The target is a transglutaminase-like domain-containing protein from the Terrabacteria group of bacteria, possibly just one domain of the full protein.

Target sequence: MNFSIHCRQIEKAKAAYEFVRDEIPHTWDIQSKRVTCHASEVLTYKEGICYAKSNLLAALLRSQGIPTGFCYQRLMLFDTPDKGYCIHALNAVFLQSLNKWIRLDSRGNKTGIDAQFSLDHERLAFHTQQESDEVDYPLIYDKPHPKTMSVLKEHTDAIEMYKHHLPETL

Our binder, a nanobody, starts as: EVQLVESGGGLVQAGGSLRLSCAASGSTLSTSLNRWYRQAPGKQRELVASISDDGSIEYVDSVKGRFTISRDNAENTLYLQMNSLKPEDTAVYYCWDGPKGPLGFDYWGQGTQVTVSS

Predicted structure:
């Protein structure tokens, strides 16, 4: 295929990413109690935490033939290690035209968070700090990690869930 | 308790320079995104410059080439060197320390007044 096909794939990936990032509010940011999990729920209710939003982005990209996986980070939940950790979810996307994987974080932007589609320097929502026991996990998963799916299915109050019940390690 | 204390503001003639400092305690600046914001009378607070934990720097277009953000990690202090100041730079300048985790807090300094006379 010619260069037009490859440019279109990148444009499609960027458009899907920006739709999920910008048009699907993060549940915590809007202070909703609703827990969404599967891509169809996220589209119907137009909200989700990063786990649910990464499910939606993967579904959208895969439906367009773009290989997409799941990636994870272990982050301090608040400002110090003694207040606990959580797992943050994002996606890995394979761009055939560049023969490379990139990571995309569709969490949603706000003051202090500026995740972007980028081909040269990653622009994720969070940067991990090894000295604080944060971890950027190297594996790309073909399915959402079971711990993230379990927590979404076991809880009906997203505010309580996000504060107290997110997995702290993989 | 996190505290951000700005200093270095004042009255300066157009074309002059000022260096703002923001001394932090209770929070390590180098582990989060740090920013300078400013607010002119009757206007909304606006971003001026950012420095990330990995040292990446961004500026708003109106200050590029005139302002320089930097951070001294050993002193836990954020700086804004402001050169070639213009009357439209007149504002209260605020230091900002971003959250370190998804539910972490961001913190603001009290602000320091910069007034540029023509």
């Amino acid at each position: 295929m010619n260069f037009s096909i490859h440019c279109r794939q990148i444009e499609k990936a960027k458009a899907a990413y920006e739709f999920v990032r910008d048009e699907i509010p993060h549940t915590w940011d809007i202070q909703s109690k609703r827990v969404t999990c599967h891509a169809s729920e996220v589209l119907t209710y137009k909200e989700g935490i990063c786990y649910a939003k990464s499910n939606l982005l993967a579904a959208l990209l895969r439906s367009q033939g773009i290989p997409t996986g799941f990636c994870y980070q272990r982050l301090m939940l608040f400002d110090t290690p003694d207040k606990g950790y959580c797992i943050h979810a994002l996606n890995a996307v394979f761009l055939q035209s560049l023969n490379k994987w990139i990571r995309l974080d569709s969490r949603g932007n706000k003051t202090g968070i500026d995740a972007q589609f980028s081909l040269d320097h990653e622009r994720l929502a969070f940067h991990t700090q090894q000295e604080s026991d944060e971890v950027d996990y190297p594996l790309i998963y073909d399915k959402p990690h079971p711990k993230t799916m379990s927590v979404l299915k076991e809880h009906t109050d997203a505010i309580e869930m996000y504060k107290h019940h997110l997995p702290e390690t993989l | 308790e996190v505290q951000l204390v700005e200093s270095g503001g004042g009255l300066v003639q157009a074309g002059g320079s000022l260096r703002l400092s923001c001394a932090a305690s209770g929070s390590t600046l180098s582990t989060s995104l740090n920013r300078w914001y400013r607010q002119a009378p009757g206007k909304q607070r606006e971003l001026v410059a950012s420095i990330s934990d990995d040292g990446s720097i961004e500026y708003v277009d109106s200050v590029k080439g005139r302002f320089t953000i930097s951070r001294d990690n050993a002193e836990n202090t954020l700086y804004l060197q402001m050169n070639s100041l213009k009357p439209e730079d007149t504002a209260v300048y605020y230091c900002w320390d971003g959250p370190k985790g998804p539910l972490g807090f961001d913190y603001w300094g009290q602000g320091t007044q910069v007034t540029v006379s023509s």

The site is built largely from loops. Target L75, L77, F78, C86 and F126 offer a hydrophobic surface, joined by W28 and Y162 from helices. Elsewhere lie the acidic D79 and E134, and a loop running through T111 and G112. The binder reaches in mainly with CDR3, one of its three variable loops.

Residues are numbered sequentially along each chain, without an antibody numbering scheme. Every structure here, and every gain, loss or tie, is a computed estimate rather than a measurement.

## Mutant 1: positions 35 and 101

Were the binder to take on R35G and G101D, the predicted result would be a large loss of binding. Binder R35, in CDR1, only grazes target T111 and G112, while G101, in CDR3, forms a backbone hydrogen bond with target F78. The mutant has no reliable placement on the target. Aspartate may suit that hydrophobic neighbourhood poorly, but we cannot separate the two substitutions.

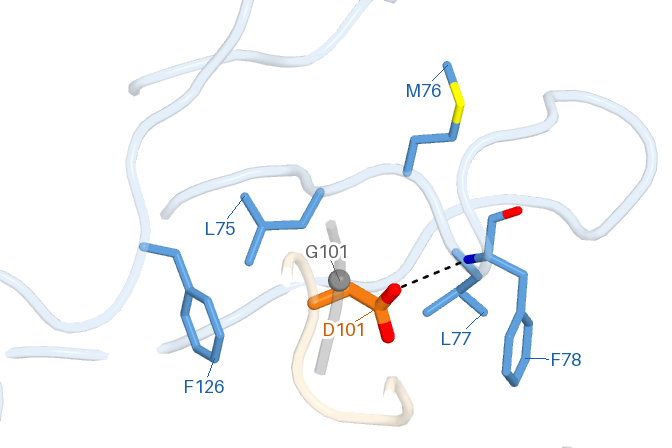
G101D near target L77 and F78, with the old residue gray, the new one orange and the target's residues blue. Dashes in these pictures mark polar contacts in a single prediction; the discussion ignores those that don't recur across predictions.

## Mutant 2: positions 33, 102 and 103

L33I, P102R and L103I leave the nanobody a far weaker binder in prediction. Originally, L33 in CDR1 rests on target G112. In CDR3, P102 lies against target L75, L77, C86, F126 and Y162, and L103 against W28, L77, F78, Y162 and K163. No dependable complex emerges, and any of these substitutions could be responsible.

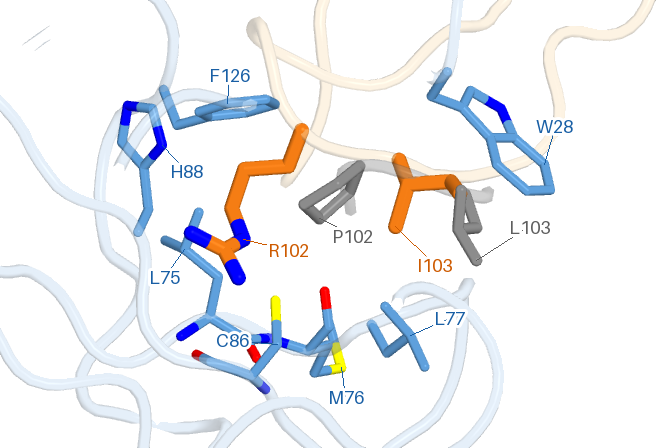
P102R and L103I laid onto the earlier pose, near target W28, L77, C86 and F126.

## Mutant 3: position 103

The binder with L103I alone should, by the model, bind much less avidly than the best design so far, still our starting sequence. Besides its packing, L103 makes a backbone hydrogen bond to target L77; with isoleucine, the docking becomes uncertain. Isoleucine is just as hydrophobic but branches right beside the backbone, so shape is the likely problem.

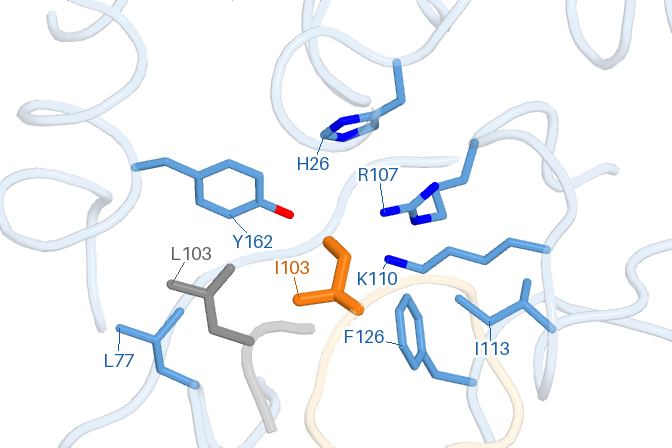
L103I laid onto the earlier pose, with target L77, F126 and Y162.

## Mutant 4: positions 104 and 105

Given G104N and F105W, the model would expect sharply diminished binding. In the starting CDR3, G104 brushes target L77, F78 and D79, and the backbone of F105 hydrogen-bonds to D79. Both substitutions add bulk, but with no trustworthy arrangement for the mutant, the contacts cannot tell us which matters.

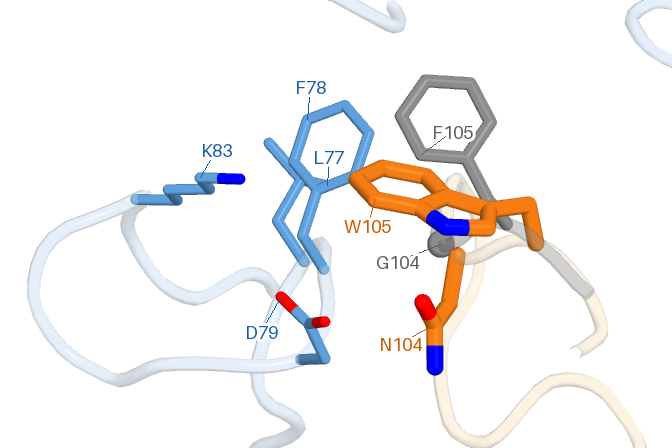
G104N and F105W near target L77, F78 and D79.

## Mutant 5: positions 33 and 100

With L33Y and K100A, the predicted result is a severe loss of binding. A large ring replaces the leucine lying on target G112, and a methyl group replaces the CDR3 lysine whose backbone bonds to target D79. The model cannot place this mutant convincingly. Alanine could make the same backbone bond, so that contact offers no explanation.

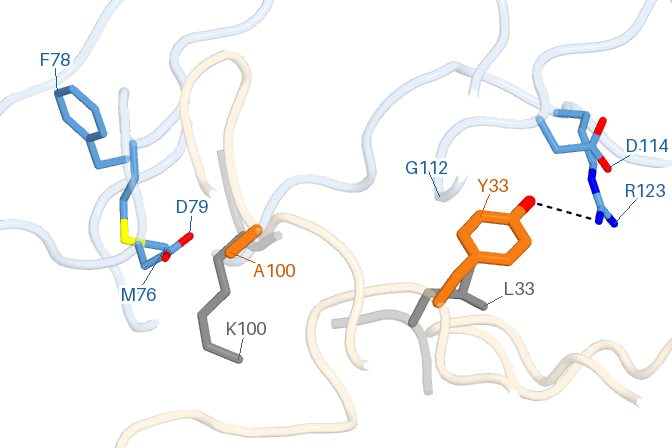
K100A and L33Y, with target F78, D79 and G112.

## Mutant 6: positions 33 and 102

L33I and P102R, this time with L103 intact, leave the nanobody a much weaker predicted binder. Again it finds no settled position. Arginine trades a compact, rigid ring for a long charged chain beside target L75, L77 and C86. That is a plausible cause, although L33I may contribute.

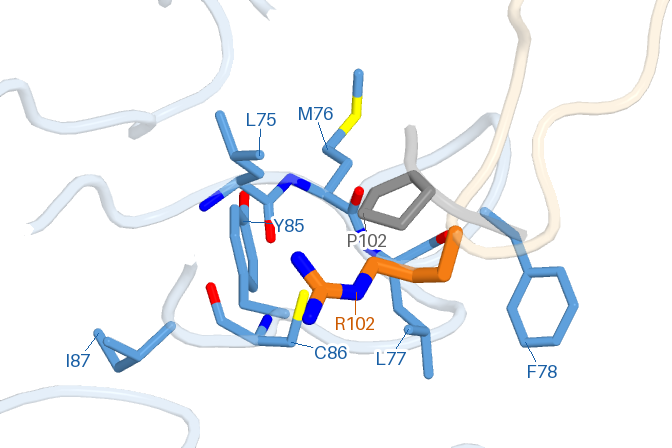
P102R laid onto the earlier pose, near target L75, L77 and C86.

## Mutant 7: position 103

The binder with L103F is expected to bind far less avidly than the best design so far. Leucine nestles among target W28, L77, F78 and Y162, whereas phenylalanine yields no credible complex. An aromatic ring might seem at home with such neighbours, but this one is probably too broad and rigid.

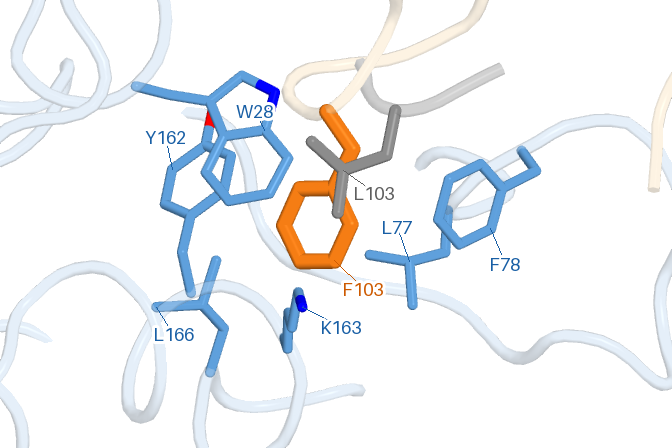
L103F among target W28, L77, F78 and Y162.

## Mutant 8: positions 101, 102 and 105

Given G101W, P102F and F105N, the model would expect greatly diminished binding. These CDR3 positions supply backbone bonds to target F78 and D79 and the proline's hydrophobic packing, and the mutant's placement is unresolved. Replacing neighbouring glycine and proline with large rings may reshape the loop, though no substitution is isolated.

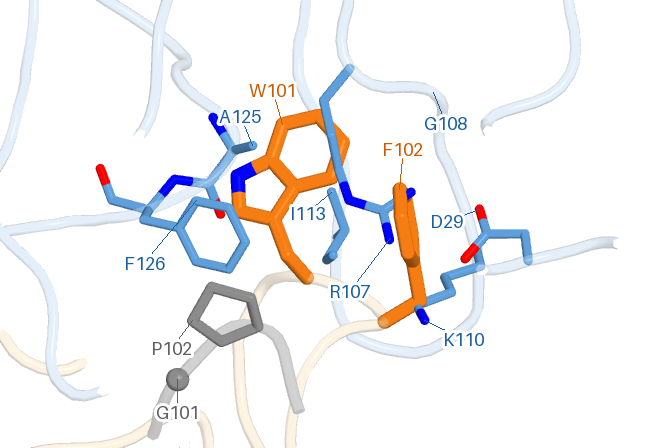
P102F and G101W laid onto the earlier pose, near target K110, I113 and F126.

## Mutant 9: position 103

Were the binder to take on L103M, the result would be a predicted improvement in binding. Methionine keeps the packing on target W28, L77 and K163 and the backbone bond to L77, and its backbone now also bonds to W28. It touches F78 and Y162 less, and G101 loses its bond to F78.

Meanwhile, binder T28 gains a backbone bond to target D79, and P99 and K100 settle against target K110 and F78, respectively. A flexible, unbranched chain probably adapts to this spot better than leucine, isoleucine or phenylalanine. We carry L103M forward.

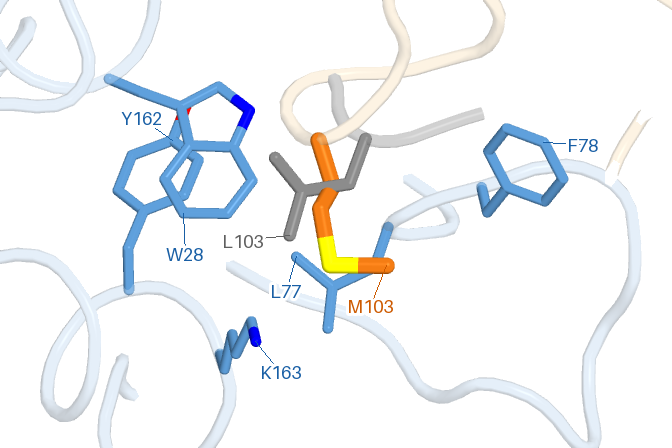
L103M among target W28, L77, F78, Y162 and K163.

## Mutant 10: positions 99, 102 and 104

P99E, P102M and G104L leave the nanobody about an equally good binder in prediction. The pose shifts. Binder E99 leaves proline's place on target K110, G112 and I113 and approaches D79, a like charge. M102 keeps contact with target C86 and Y162 and adds backbone bonds to M76 and L77. L104 trades glycine's backbone bond to K110 for packing on R107, K110, I113 and F126. Gains and costs may cancel, and we keep none of these substitutions.

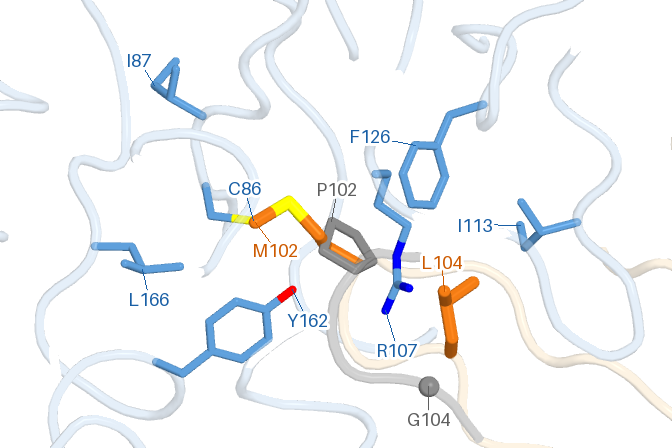
P102M and G104L with target C86, I113, F126 and Y162.

## Mutant 11: position 27

The binder with S27G should bind less avidly than the best design so far, according to the model. This CDR1 serine only skims target F78 and D79, and glycine makes no lasting contact. Next door, binder T28 loses its bond to D79, and P99 and K100 lose packing. Perhaps glycine loosens the loop, so even a marginal contact position can matter.

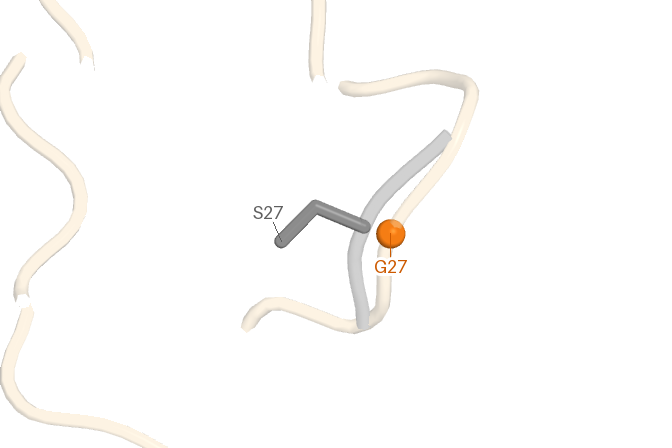
S27G, with the old binder laid onto the new pose and no target residue close enough to draw.

## Mutant 12: positions 53 and 96

Given D53M and W96Y, the model would expect improved binding. In CDR2, position 53 gives up a hydrogen bond to target Q129 and packs against F126 and H127. In CDR3, tyrosine preserves tryptophan's packing on target T111 and G112 and adds hydrogen bonding to the backbone there. An exposed loop backbone is a natural partner for a hydroxyl group.

The pose shifts, bringing binder T31 onto target Q129 and L33 back onto G112. Either substitution could drive the gain, and both join L103M.

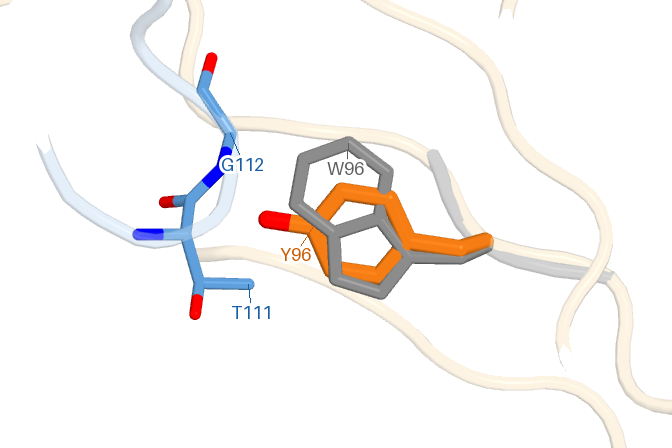
W96Y beside target T111 and G112, with the old binder laid onto the new pose.

## Mutant 13: positions 33, 53 and 103

Were the binder to take on L33I, M53D and M103L, the predicted result would be a loss of binding. I33 only grazes target G112, where leucine sat firmly. D53 keeps contact with target H127 but loses F126. L103 has the same partners as methionine. The thinner packing may explain the drop, though the earlier comparison at 103 suggests leucine costs something too.

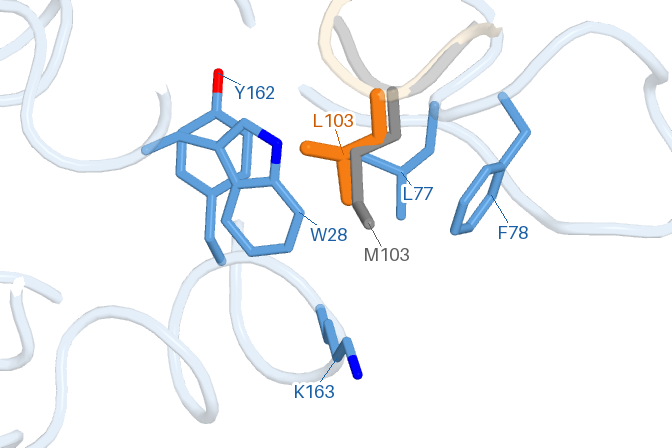
M103L with target W28, L77, F78, Y162 and K163.

## Mutant 14: positions 33, 56 and 103

L33I, S56I and M103F leave the nanobody a far weaker binder by computation. I33 again draws back from target G112, and position 56, in CDR2, loses its faint contact with target R123. F103 retains methionine's partners, but binder P102 comes away from target F126. The ring may displace its neighbour, consistent with L103F, although it is not isolated here.

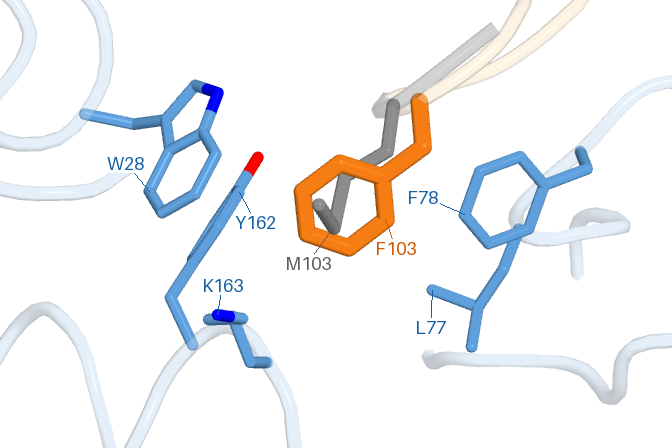
M103F among target W28, L77, F78 and Y162.

## Mutant 15: positions 27, 98 and 100

The binder with S27R, G98L and K100H is predicted to bind more avidly than the best design so far. R27 reaches from CDR1 to form a salt bridge with target D79, where serine had no stable contact. In CDR3, L98 covers target G112, which glycine hardly reached. H100 replaces lysine's glancing contacts with packing on target M76 and E134 and a hydrogen bond to E134.

As the pose shifts, binder G101 regains its backbone bond to target F78, and M103 its bond to W28. Pairing with the two acidic residues plausibly helps, but the credit belongs to the group, and we keep all three.

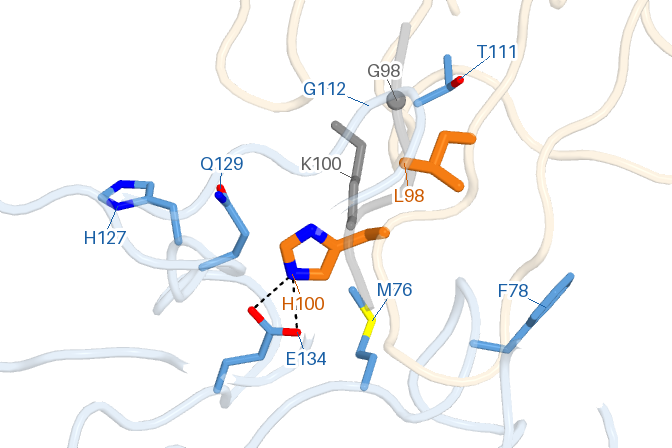
K100H and G98L with target M76, G112 and E134.

## Mutant 16: positions 27, 100 and 103

Given R27S, H100K and M103L, the model would expect greatly diminished binding. S27 gives up the salt bridge to target D79, and L103 lacks methionine's backbone bond to W28. K100 forms a salt bridge with target E134, yet that does not rescue the mutant. Binder L33 and L98 also lift off target G112, and Y96 loses its bond to T111, so the damage seems spread across the interface.

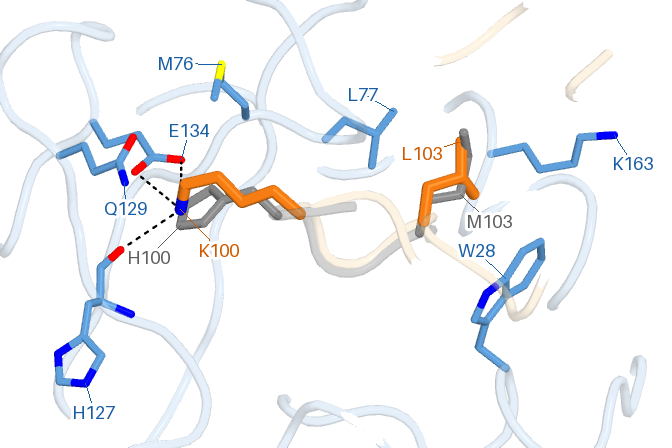
M103L and H100K with target W28, M76, L77 and E134.

## What this target asks of a binder

The best design overall is mutant 15, carrying S27R, D53M, W96Y, G98L, K100H and L103M. Its modelled interface is confident, and its predicted binding is far better than at the start.

Final sequence: EVQLVESGGGLVQAGGSLRLSCAASGRTLSTSLNRWYRQAPGKQRELVASISMDGSIEYVDSVKGRFTISRDNAENTLYLQMNSLKPEDTAVYYCYDLPHGPMGFDYWGQGTQVTVSS

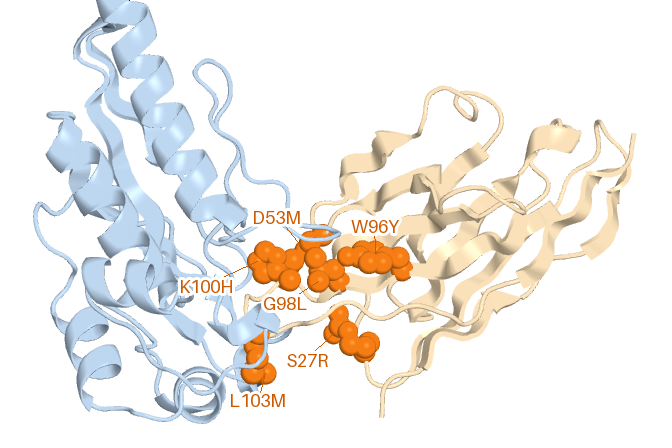
The whole final complex, with the target pale blue, the binder pale orange and side chains that differ from the start as orange spheres.

The predictions favor a CDR3 tip that combines hydrophobic packing with backbone bonds to target L77 and F78. Binder position 103 has the clearest preference: flexible methionine, ahead of leucine. Beside it they favor G101 and a nonpolar residue at 102, where proline packs on target L75, L77, C86 and F126, and methionine was tolerated alongside other substitutions.

Around that core, on evidence from grouped substitutions, they favor arginine at 27 for target D79, histidine at 100 for M76 and E134, tyrosine at 96 for the T111 backbone, leucines at 33 and 98 over G112, and methionine at 53, which ends up against Q129.

They argue against isoleucine or phenylalanine at 103 and glycine at 27. Less directly, they discourage charged or aromatic residues at 101 and 102, and isoleucine or tyrosine at 33.